# Shaping a nanobody against a phage VRR-NUC protein

The binder covers a mostly helical surface of a VRR-NUC domain containing protein from an uncultured Caudovirales phage. The patch combines the start of the chain, the first helix and a stretch from much later in the sequence. The binder is a 119-residue nanobody, numbered sequentially rather than by an antibody scheme.

Target sequence: MTPEGLVKKTIKAMLSHHKVYYTMPLGAGFGVAGVPDFLCCVDGVFLAVEAKAGKGKTTALQDRQLAAIQAAGGHALVIREKNINELEEKLIWIKQNSTALRR

Starting nanobody: QVQLAETGGGLVQPGGARTLSCAASESVTSDQIFGWYRQAPGKPRELVAEIGIGDFIIYGDSLKGRFTISRDNAANTVNLQMNNLAPEDTALYYCNAEFGSDSDDNNYWGQGTQVTVSS

The two are predicted to dock like this:
């Protein structure tokens, strides 16, 4: 399993532990390019998560998708080894503030 | 090639405690996923504890806070502290490690260590 695959495995475990509904879009060339790895519904709030490992960088297409999600009122994170705890902090924060965030 | 060696098994009385240790032949870091699994006779292998990227920890559903996984980078070990052991904890305990690499074979298992809780 690649280093990014291990990051994704930990993200899956964390999302499941917090009982978050999520899907992982397939990059089969038929969908929108640069869609984040995880599309989540956290207590009614949209959260996208892009996984990276090591020195891996988001592409211009990925950056455009993350920005479009935020412009639409959703949340977006890029998660790698050093900031994996940021995901859990975000999940907790969303759940604590979900009524206000849905407005 | 990574080798894993479990120690700390043996016979224990009900209510007792044990620490299992998994020694790795390469450096243990928070960029890897380690797990302890167990298998009792006639049962499927089940997750006991997993310590993931950045030390995110998951425990198996049936353990009720009795077990603690930890990573000791200086000793190159991943440890499982088991408390308040009961006969249903009798099993062969395995260490598992996943090292990130572009190659396909980065998932390693130890040979296992037997824990037997007398009834």
């Amino acid at each position: 399993m690649t280093p990014e695959g291990l990051v994704k495995k930990t993200i899956k475990a964390m999302l499941s532990h917090h009982k978050v509904y999520y899907t992982m879009p397939l990059g089969a060339g038929f969908g929108v390019a640069g869609v984040p790895d995880f599309l989540c519904c956290v207590d009614g709030v949209f959260l996208a998560v892009e996984a990276k490992a090591g020195k891996g960088k988001t592409t211009a297409l990925q950056d455009r998708q993350l920005a479009a999600i935020q412009a639409a009122g959703g949340h977006a994170l890029v998660i790698r080894e050093k900031n994996i705890n940021e995901l859990e902090e975000k999940l907790i924060w969303i759940k604590q503030n979900s009524t206000a965030l849905r407005r | 090639q990574v080798q894993l060696a479990e120690t700390g098994g043996g016979l224990v009385q009900p209510g007792g405690a044990r620490t299992l240790s998994c020694a790795a032949s390469e450096s243990v870091t928070s960029d890897q996923i380690f797990g302890w699994y167990r298998q009792a006779p006639g049962k499927p292998r089940e997750l006991v504890a997993e310590i993931g990227i950045g030390d995110f920890i998951i425990y198996g559903d049936s353990l009720k806070g009795r077990f603690t996984i930890s990573r000791d980078n200086a000793a190159n070990t991943v440890n499982l502290q088991m408390n308040n052991l009961a006969p249903e904890d009798t099993a062969l305990y395995y260490c598992n490690a996943e090292f990130g690499s572009d190659s396909d074979d980065n998932n390693y298992w130890g040979q296992g260590t037997q824990v037997t809780v007398s009834s």

Every structure and outcome here is computed, and none is measured. Each design makes one replacement in the best design so far, in one of the nanobody's binding loops (CDR1, CDR2 or CDR3).

## 1. Isoleucine 53 to threonine

Binder Ile53, in CDR2, rests against target Leu6, Thr10 and Glu81, and forms a backbone hydrogen bond to Thr10. Does threonine give the target a stronger partner?

No, a weaker one is predicted. Threonine keeps the backbone bond and adds another hydrogen bond to Thr10, but packs only against Leu6. Binder Phe56 also loses target Glu88. The polar gain probably fails to repay the lost packing.

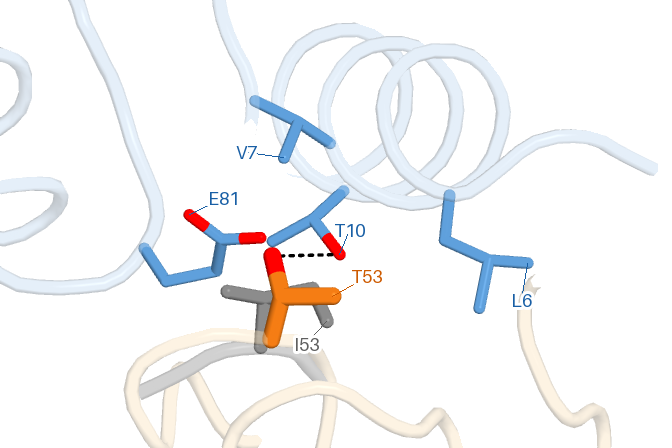
Isoleucine 53 to threonine beside target Leu6, Val7, Thr10 and Glu81, with the old side chain gray, the new one orange and target residues blue. Throughout, dashed lines are the polar contacts of just the one model drawn; some don't hold up in repeat predictions, and the text doesn't count them.

## 2. Isoleucine 53 to histidine

True or false: histidine, in the same spot against target Leu6, Thr10 and Glu81, would outperform isoleucine.

False, it is predicted to underperform badly. The nanobody has no reliable placement on the target. A broad, polar ring is probably a poor fit for this partly oily site.

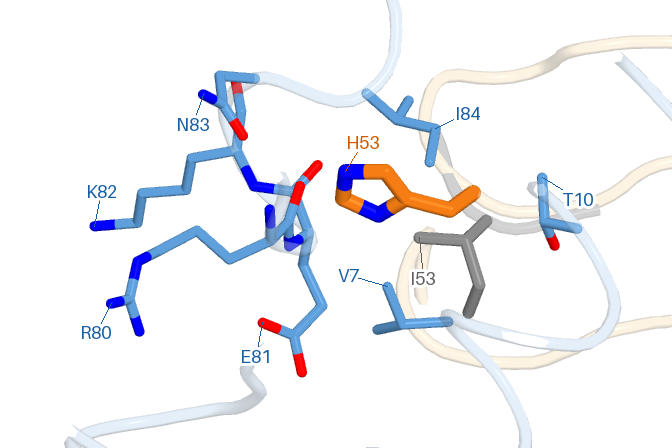
Isoleucine 53 to histidine, laid onto the earlier pose, near target Val7, Thr10, Glu81 and Ile84.

## 3. Isoleucine 33 to alanine

Binder Ile33, in CDR1, lies against target Leu6 and Lys9. Is alanine a downgrade?

Yes, a large predicted downgrade, with no trustworthy binding position. Alanine's lone methyl group is presumably too short to cover Leu6 and the carbon stem of Lys9.

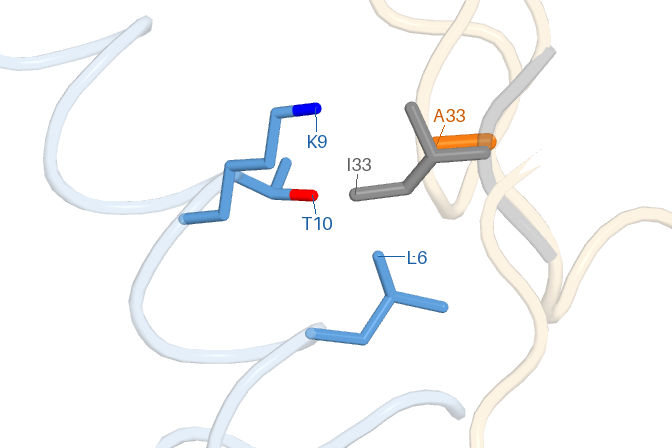
Isoleucine 33 to alanine beside target Leu6, Lys9 and Thr10.

## 4. Phenylalanine 56 to methionine

Binder Phe56, in CDR2, spans target Thr10, Ala13, Met14, His17 and Glu88. Does binding drop with methionine?

Yes, predicted binding drops sharply, and the arrangement of the complex becomes uncertain. Methionine is also nonpolar, but its flexible chain probably cannot stand in for a flat, rigid ring.

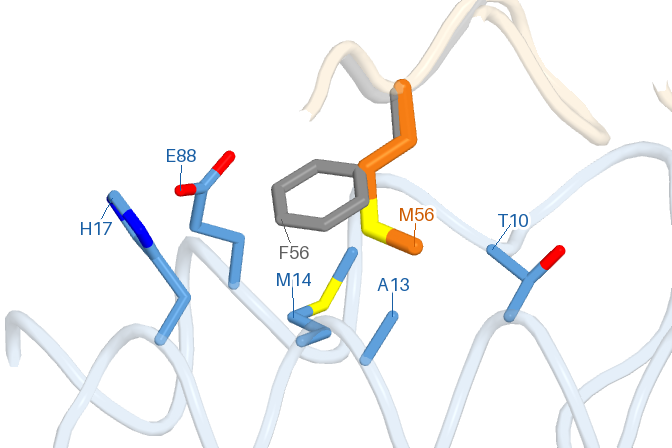
Phenylalanine 56 to methionine, laid onto the earlier pose, near target Thr10, Ala13, Met14, His17 and Glu88.

## 5. Phenylalanine 56 to alanine

Alanine removes the ring that sits on that same patch, from target Thr10 to Glu88. Does this give the target a stronger partner?

No, a far weaker one is expected, again without a dependable binding position. Losing the ring likely leaves a gap between the two proteins.

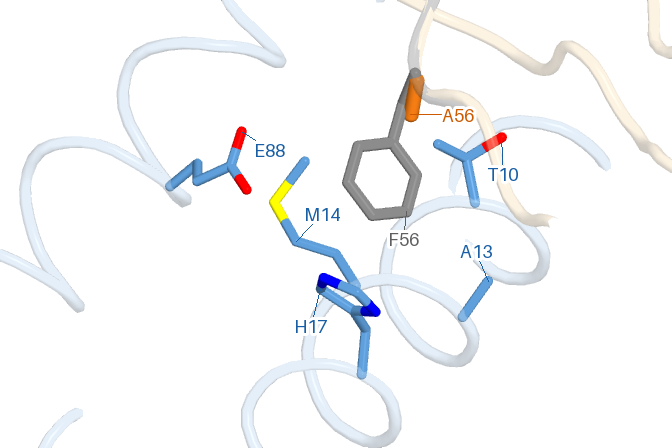
Phenylalanine 56 to alanine, laid onto the earlier pose, near target Thr10, Ala13, Met14, His17 and Glu88.

## 6. Glutamate 50 to isoleucine

Binder Glu50, in CDR2, only grazes target Lys9 and Ala13. True or false: isoleucine would outperform it.

False, it is predicted to do far worse, and no convincing complex emerges. Such light contact hardly explains the loss, though a negative charge near Lys9 may matter.

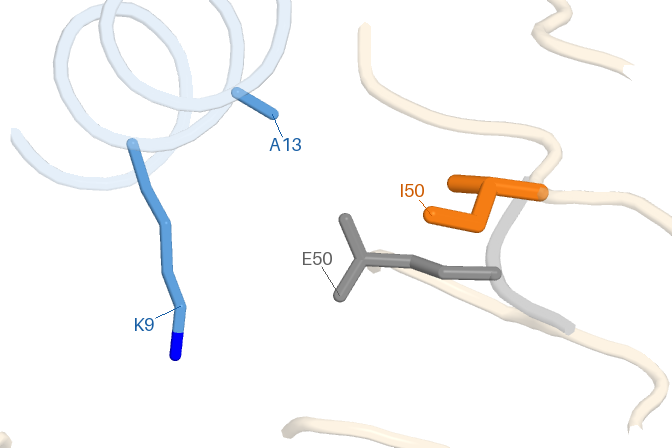
Glutamate 50 to isoleucine beside target Lys9 and Ala13.

## 7. Isoleucine 53 to valine

Valine is one carbon smaller than binder Ile53, which meets target Leu6, Thr10 and Glu81. Is it a downgrade?

No, a predicted upgrade, and it is carried forward. Valine keeps those contacts and the backbone bond while adding target Val7, although binder Asp31 now sits near the like charge of Glu81. Given the threonine and histidine results, the site seems to prefer a compact, wholly nonpolar side chain.

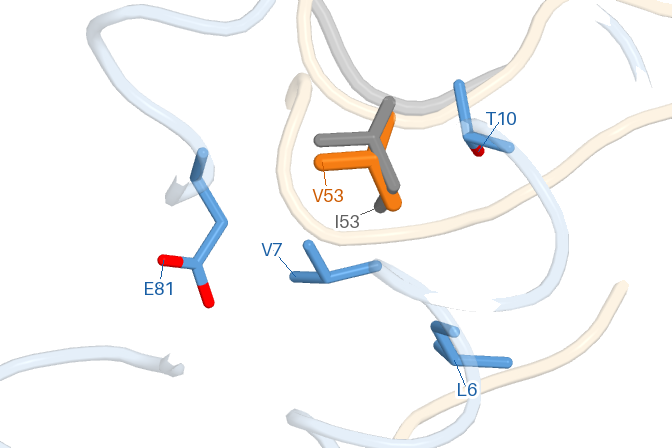
Isoleucine 53 to valine beside target Leu6, Val7, Thr10 and Glu81.

## 8. Phenylalanine 99 to isoleucine

Binder Phe99, in CDR3, brushes target Met1 and Leu6. Does binding drop with isoleucine?

Yes, modelled binding drops. Isoleucine makes the same faint contacts, so they do not explain the result. Its branch next to the backbone may disturb the loop.

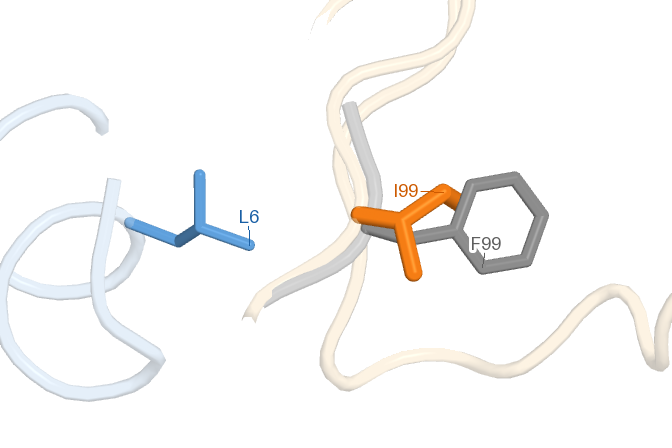
Phenylalanine 99 to isoleucine beside target Leu6.

## 9. Isoleucine 58 to valine

Binder Ile58, in CDR2, leans on target His17. Does valine give the target a stronger partner than the best design so far?

No, an equivalent one is predicted, and isoleucine stays. Valine gives up His17 and only skims target Ala13, suggesting that this contact with His17 contributes little.

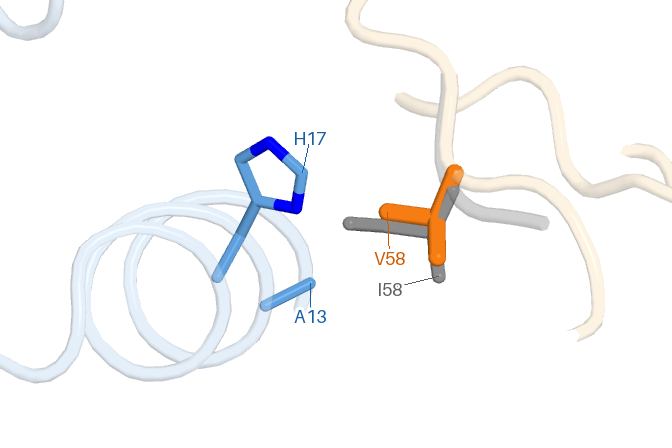
Isoleucine 58 to valine beside target Ala13 and His17.

## 10. Glycine 100 to aspartate

Binder Gly100, in CDR3, lightly touches target Met1, Thr2, Pro3 and Leu6. True or false: aspartate would outperform it.

False, it is expected to fall far short. Aspartate presses on Pro3 and binder Asn106 gains Met1, but binder Phe56 loses target Ala13 and His17. A side chain here may shift the nanobody, trading valuable packing for minor contacts.

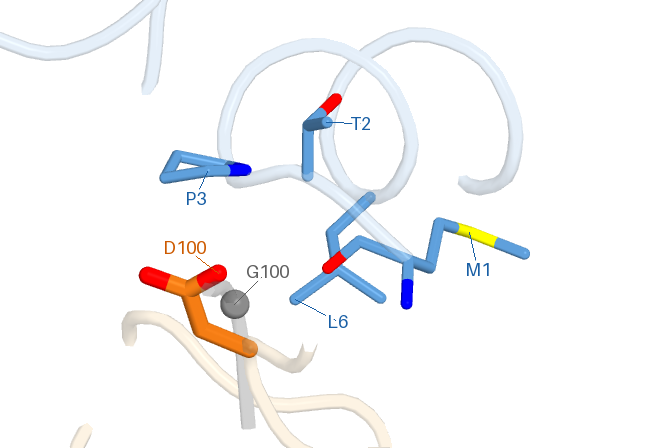
Glycine 100 to aspartate beside target Met1, Thr2, Pro3 and Leu6.

## 11. Glycine 54 to leucine

Binder Gly54, in CDR2, makes glancing contact with target Glu81 and Ile84. Is leucine a downgrade?

Yes, a severe one in the prediction, which cannot place the nanobody with confidence. There may be no room for leucine, or the loop may need a bend that glycine adopts most easily.

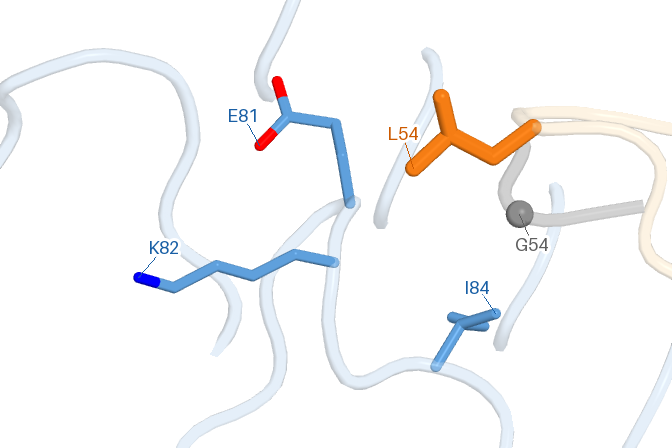
Glycine 54 to leucine beside target Glu81, Lys82 and Ile84.

## 12. Glutamate 98 to methionine

Binder Glu98, in CDR3, lies along target Lys9 and forms a salt bridge with it. Does binding drop with methionine?

No, predicted binding climbs, and methionine joins Val53 in the best design so far. The salt bridge is gone, but methionine still lies against Lys9 and also reaches target Leu6. Covering their nonpolar surfaces is probably worth more than a charge pair that competes with water.

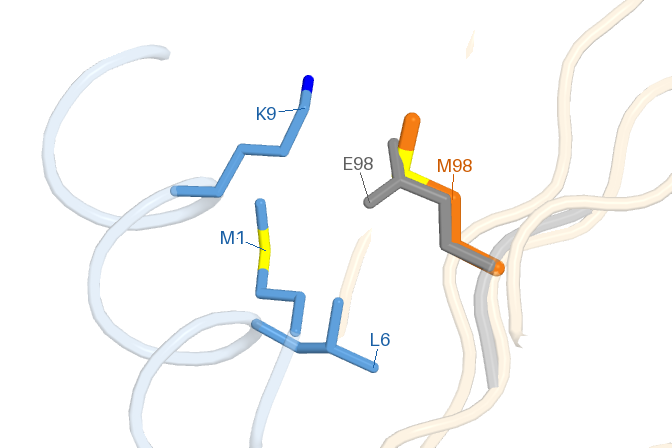
Glutamate 98 to methionine beside target Met1, Leu6 and Lys9.

## 13. Isoleucine 33 to leucine

Leucine has the same atoms as binder Ile33, which contacts target Leu6 and Lys9, but branches farther out. Does it give the target a stronger partner?

No, a much weaker one is computed. Leucine keeps Lys9 but loses Leu6, while binder Met98 picks up target Met1. Together with the alanine result, this suggests that both isoleucine's size and its shape matter.

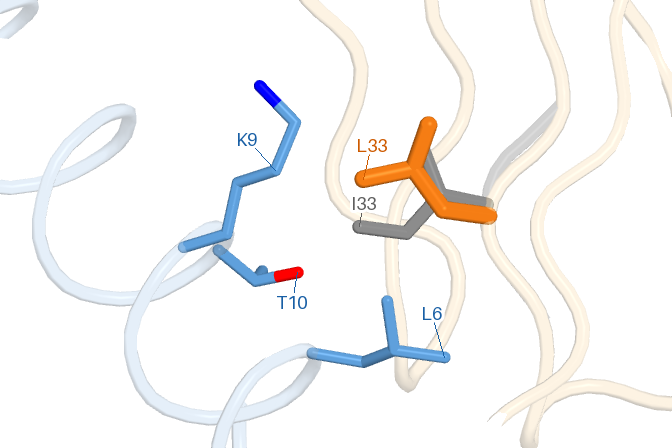
Isoleucine 33 to leucine beside target Leu6, Lys9 and Thr10.

## 14. Glycine 52 to leucine

Binder Gly52, in CDR2, has only marginal contact with target Thr10. True or false: leucine would outperform it.

True, it is predicted to do better, and it is kept alongside Val53 and Met98. Leucine settles against target Lys9 and Thr10, though binder Val53 loses target Val7. It likely fills space over the helix that glycine leaves empty.

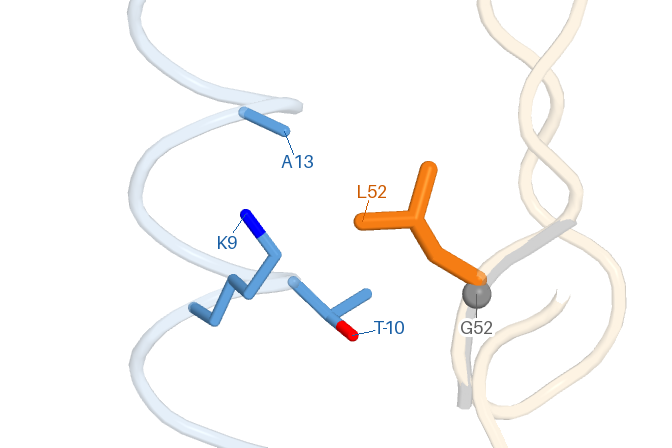
Glycine 52 to leucine beside target Lys9, Thr10 and Ala13.

## 15. Isoleucine 58 to phenylalanine

Binder Ile58 still rests on target His17. Is phenylalanine a downgrade from the best design so far?

Yes, a predicted downgrade. The ring finds no lasting contact with the target. Since valine gives up His17 at no clear cost, the likelier problem is accommodating the extra bulk.

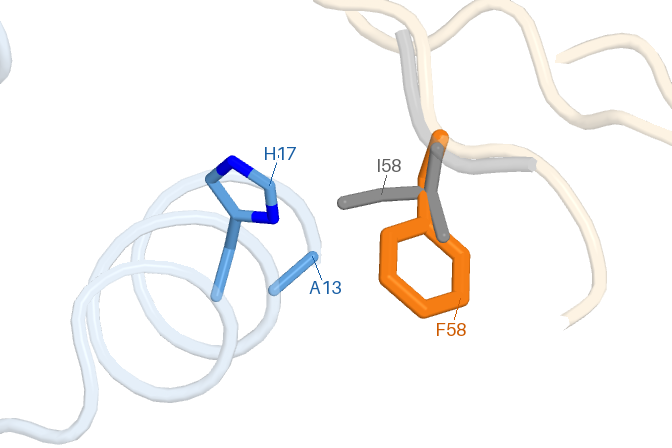
Isoleucine 58 to phenylalanine beside target Ala13 and His17.

## 16. Phenylalanine 56 to valine

Binder Phe56 still covers target Thr10, Ala13, Met14, His17 and Glu88. Does binding drop with valine?

Yes, computed binding drops steeply. Valine holds Thr10 and Met14 and touches target Ile84, but misses Ala13, His17 and Glu88. Like methionine and alanine, it apparently cannot match the ring's breadth.

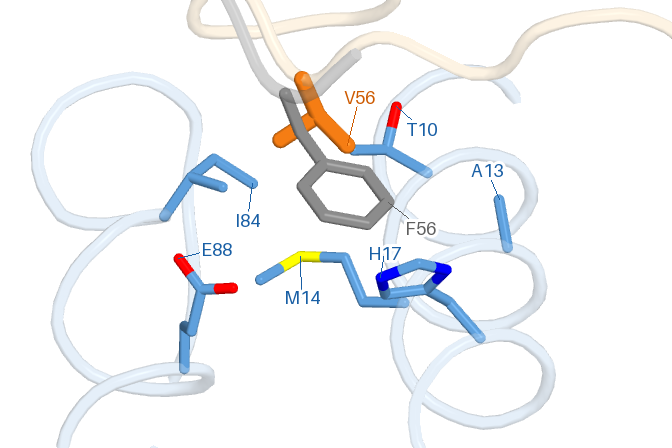
Phenylalanine 56 to valine beside target Thr10, Ala13, Met14, His17, Ile84 and Glu88.

## 17. Aspartate 31 to arginine

Binder Asp31, in CDR1, touches target Glu81, bringing two negative charges together. Does arginine give the target a stronger partner?

No, an equivalent one is expected, so aspartate stays. Arginine removes the like-charge pairing and still touches Glu81, but forms no salt bridge. Water may screen the charges enough that their sign matters little.

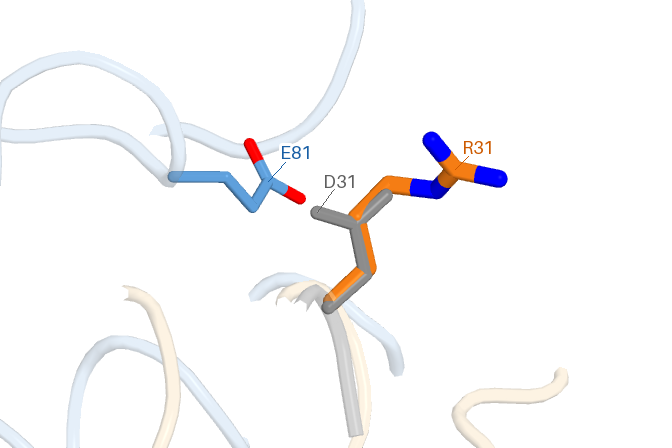
Aspartate 31 to arginine beside target Glu81.

## 18. Phenylalanine 99 to leucine

Binder Phe99 remains in faint contact with target Met1 and Leu6. True or false: leucine would outperform it.

False, the two are predicted to tie, and phenylalanine stays. Leucine grazes only Leu6. The ring seems dispensable, and isoleucine's poorer showing may reflect its branching next to the backbone.

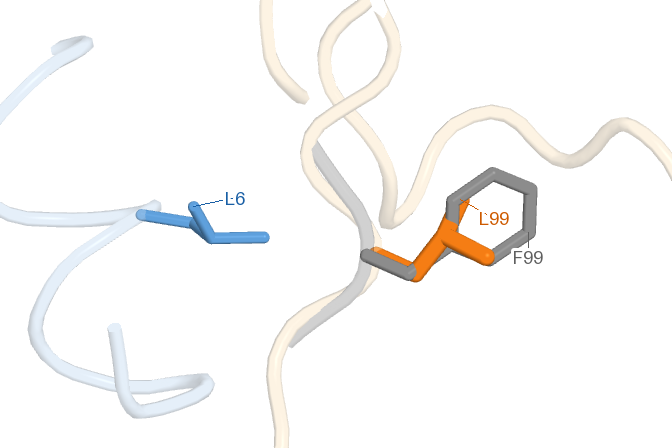
Phenylalanine 99 to leucine beside target Leu6.

## What this target wants from a binder

The best design overall is design 14, which combines glycine 52 to leucine, isoleucine 53 to valine and glutamate 98 to methionine. It is predicted to bind far better than the starting nanobody, with a confidently modelled interface.

Final nanobody: QVQLAETGGGLVQPGGARTLSCAASESVTSDQIFGWYRQAPGKPRELVAEILVGDFIIYGDSLKGRFTISRDNAANTVNLQMNNLAPEDTALYYCNAMFGSDSDDNNYWGQGTQVTVSS

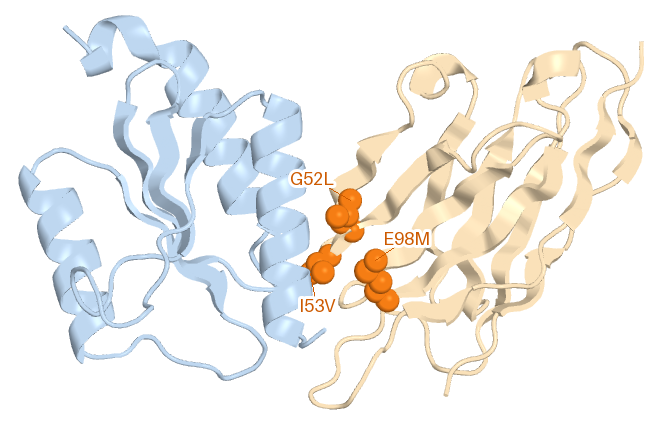
The whole final complex, with the target pale blue, the binder pale orange and the side chains that differ from the start as orange spheres.

The predictions favor well-fitted nonpolar side chains along the target's first helix. Binder Ile33 and Met98 cover target Leu6 and Lys9, while binder Leu52 covers Lys9 and Thr10. Position 53 does best with compact valine, which meets target Leu6, Thr10, Glu81 and Ile84 and keeps the backbone hydrogen bond to Thr10. Position 56 appears to need its broad aromatic ring across target Thr10, Ala13, Met14, His17 and Glu88.

Polar contacts complete the modelled interface. Binder Glu50 forms a salt bridge with target Lys9 in the final design and is worth keeping, and binder Ser101 and Asn106 hydrogen-bond to the backbone of target Met1. There is some freedom elsewhere: the binder tolerates arginine at 31, valine at 58 and leucine at 99 without predicted gain or loss.

On the binder, the predictions argue against polar side chains at 53, shrinking or reshaping Ile33, giving up the ring at 56, and placing phenylalanine at 58 or isoleucine at 50 or 99. They also favor keeping Gly54 and Gly100, where the added side chains tried are costly.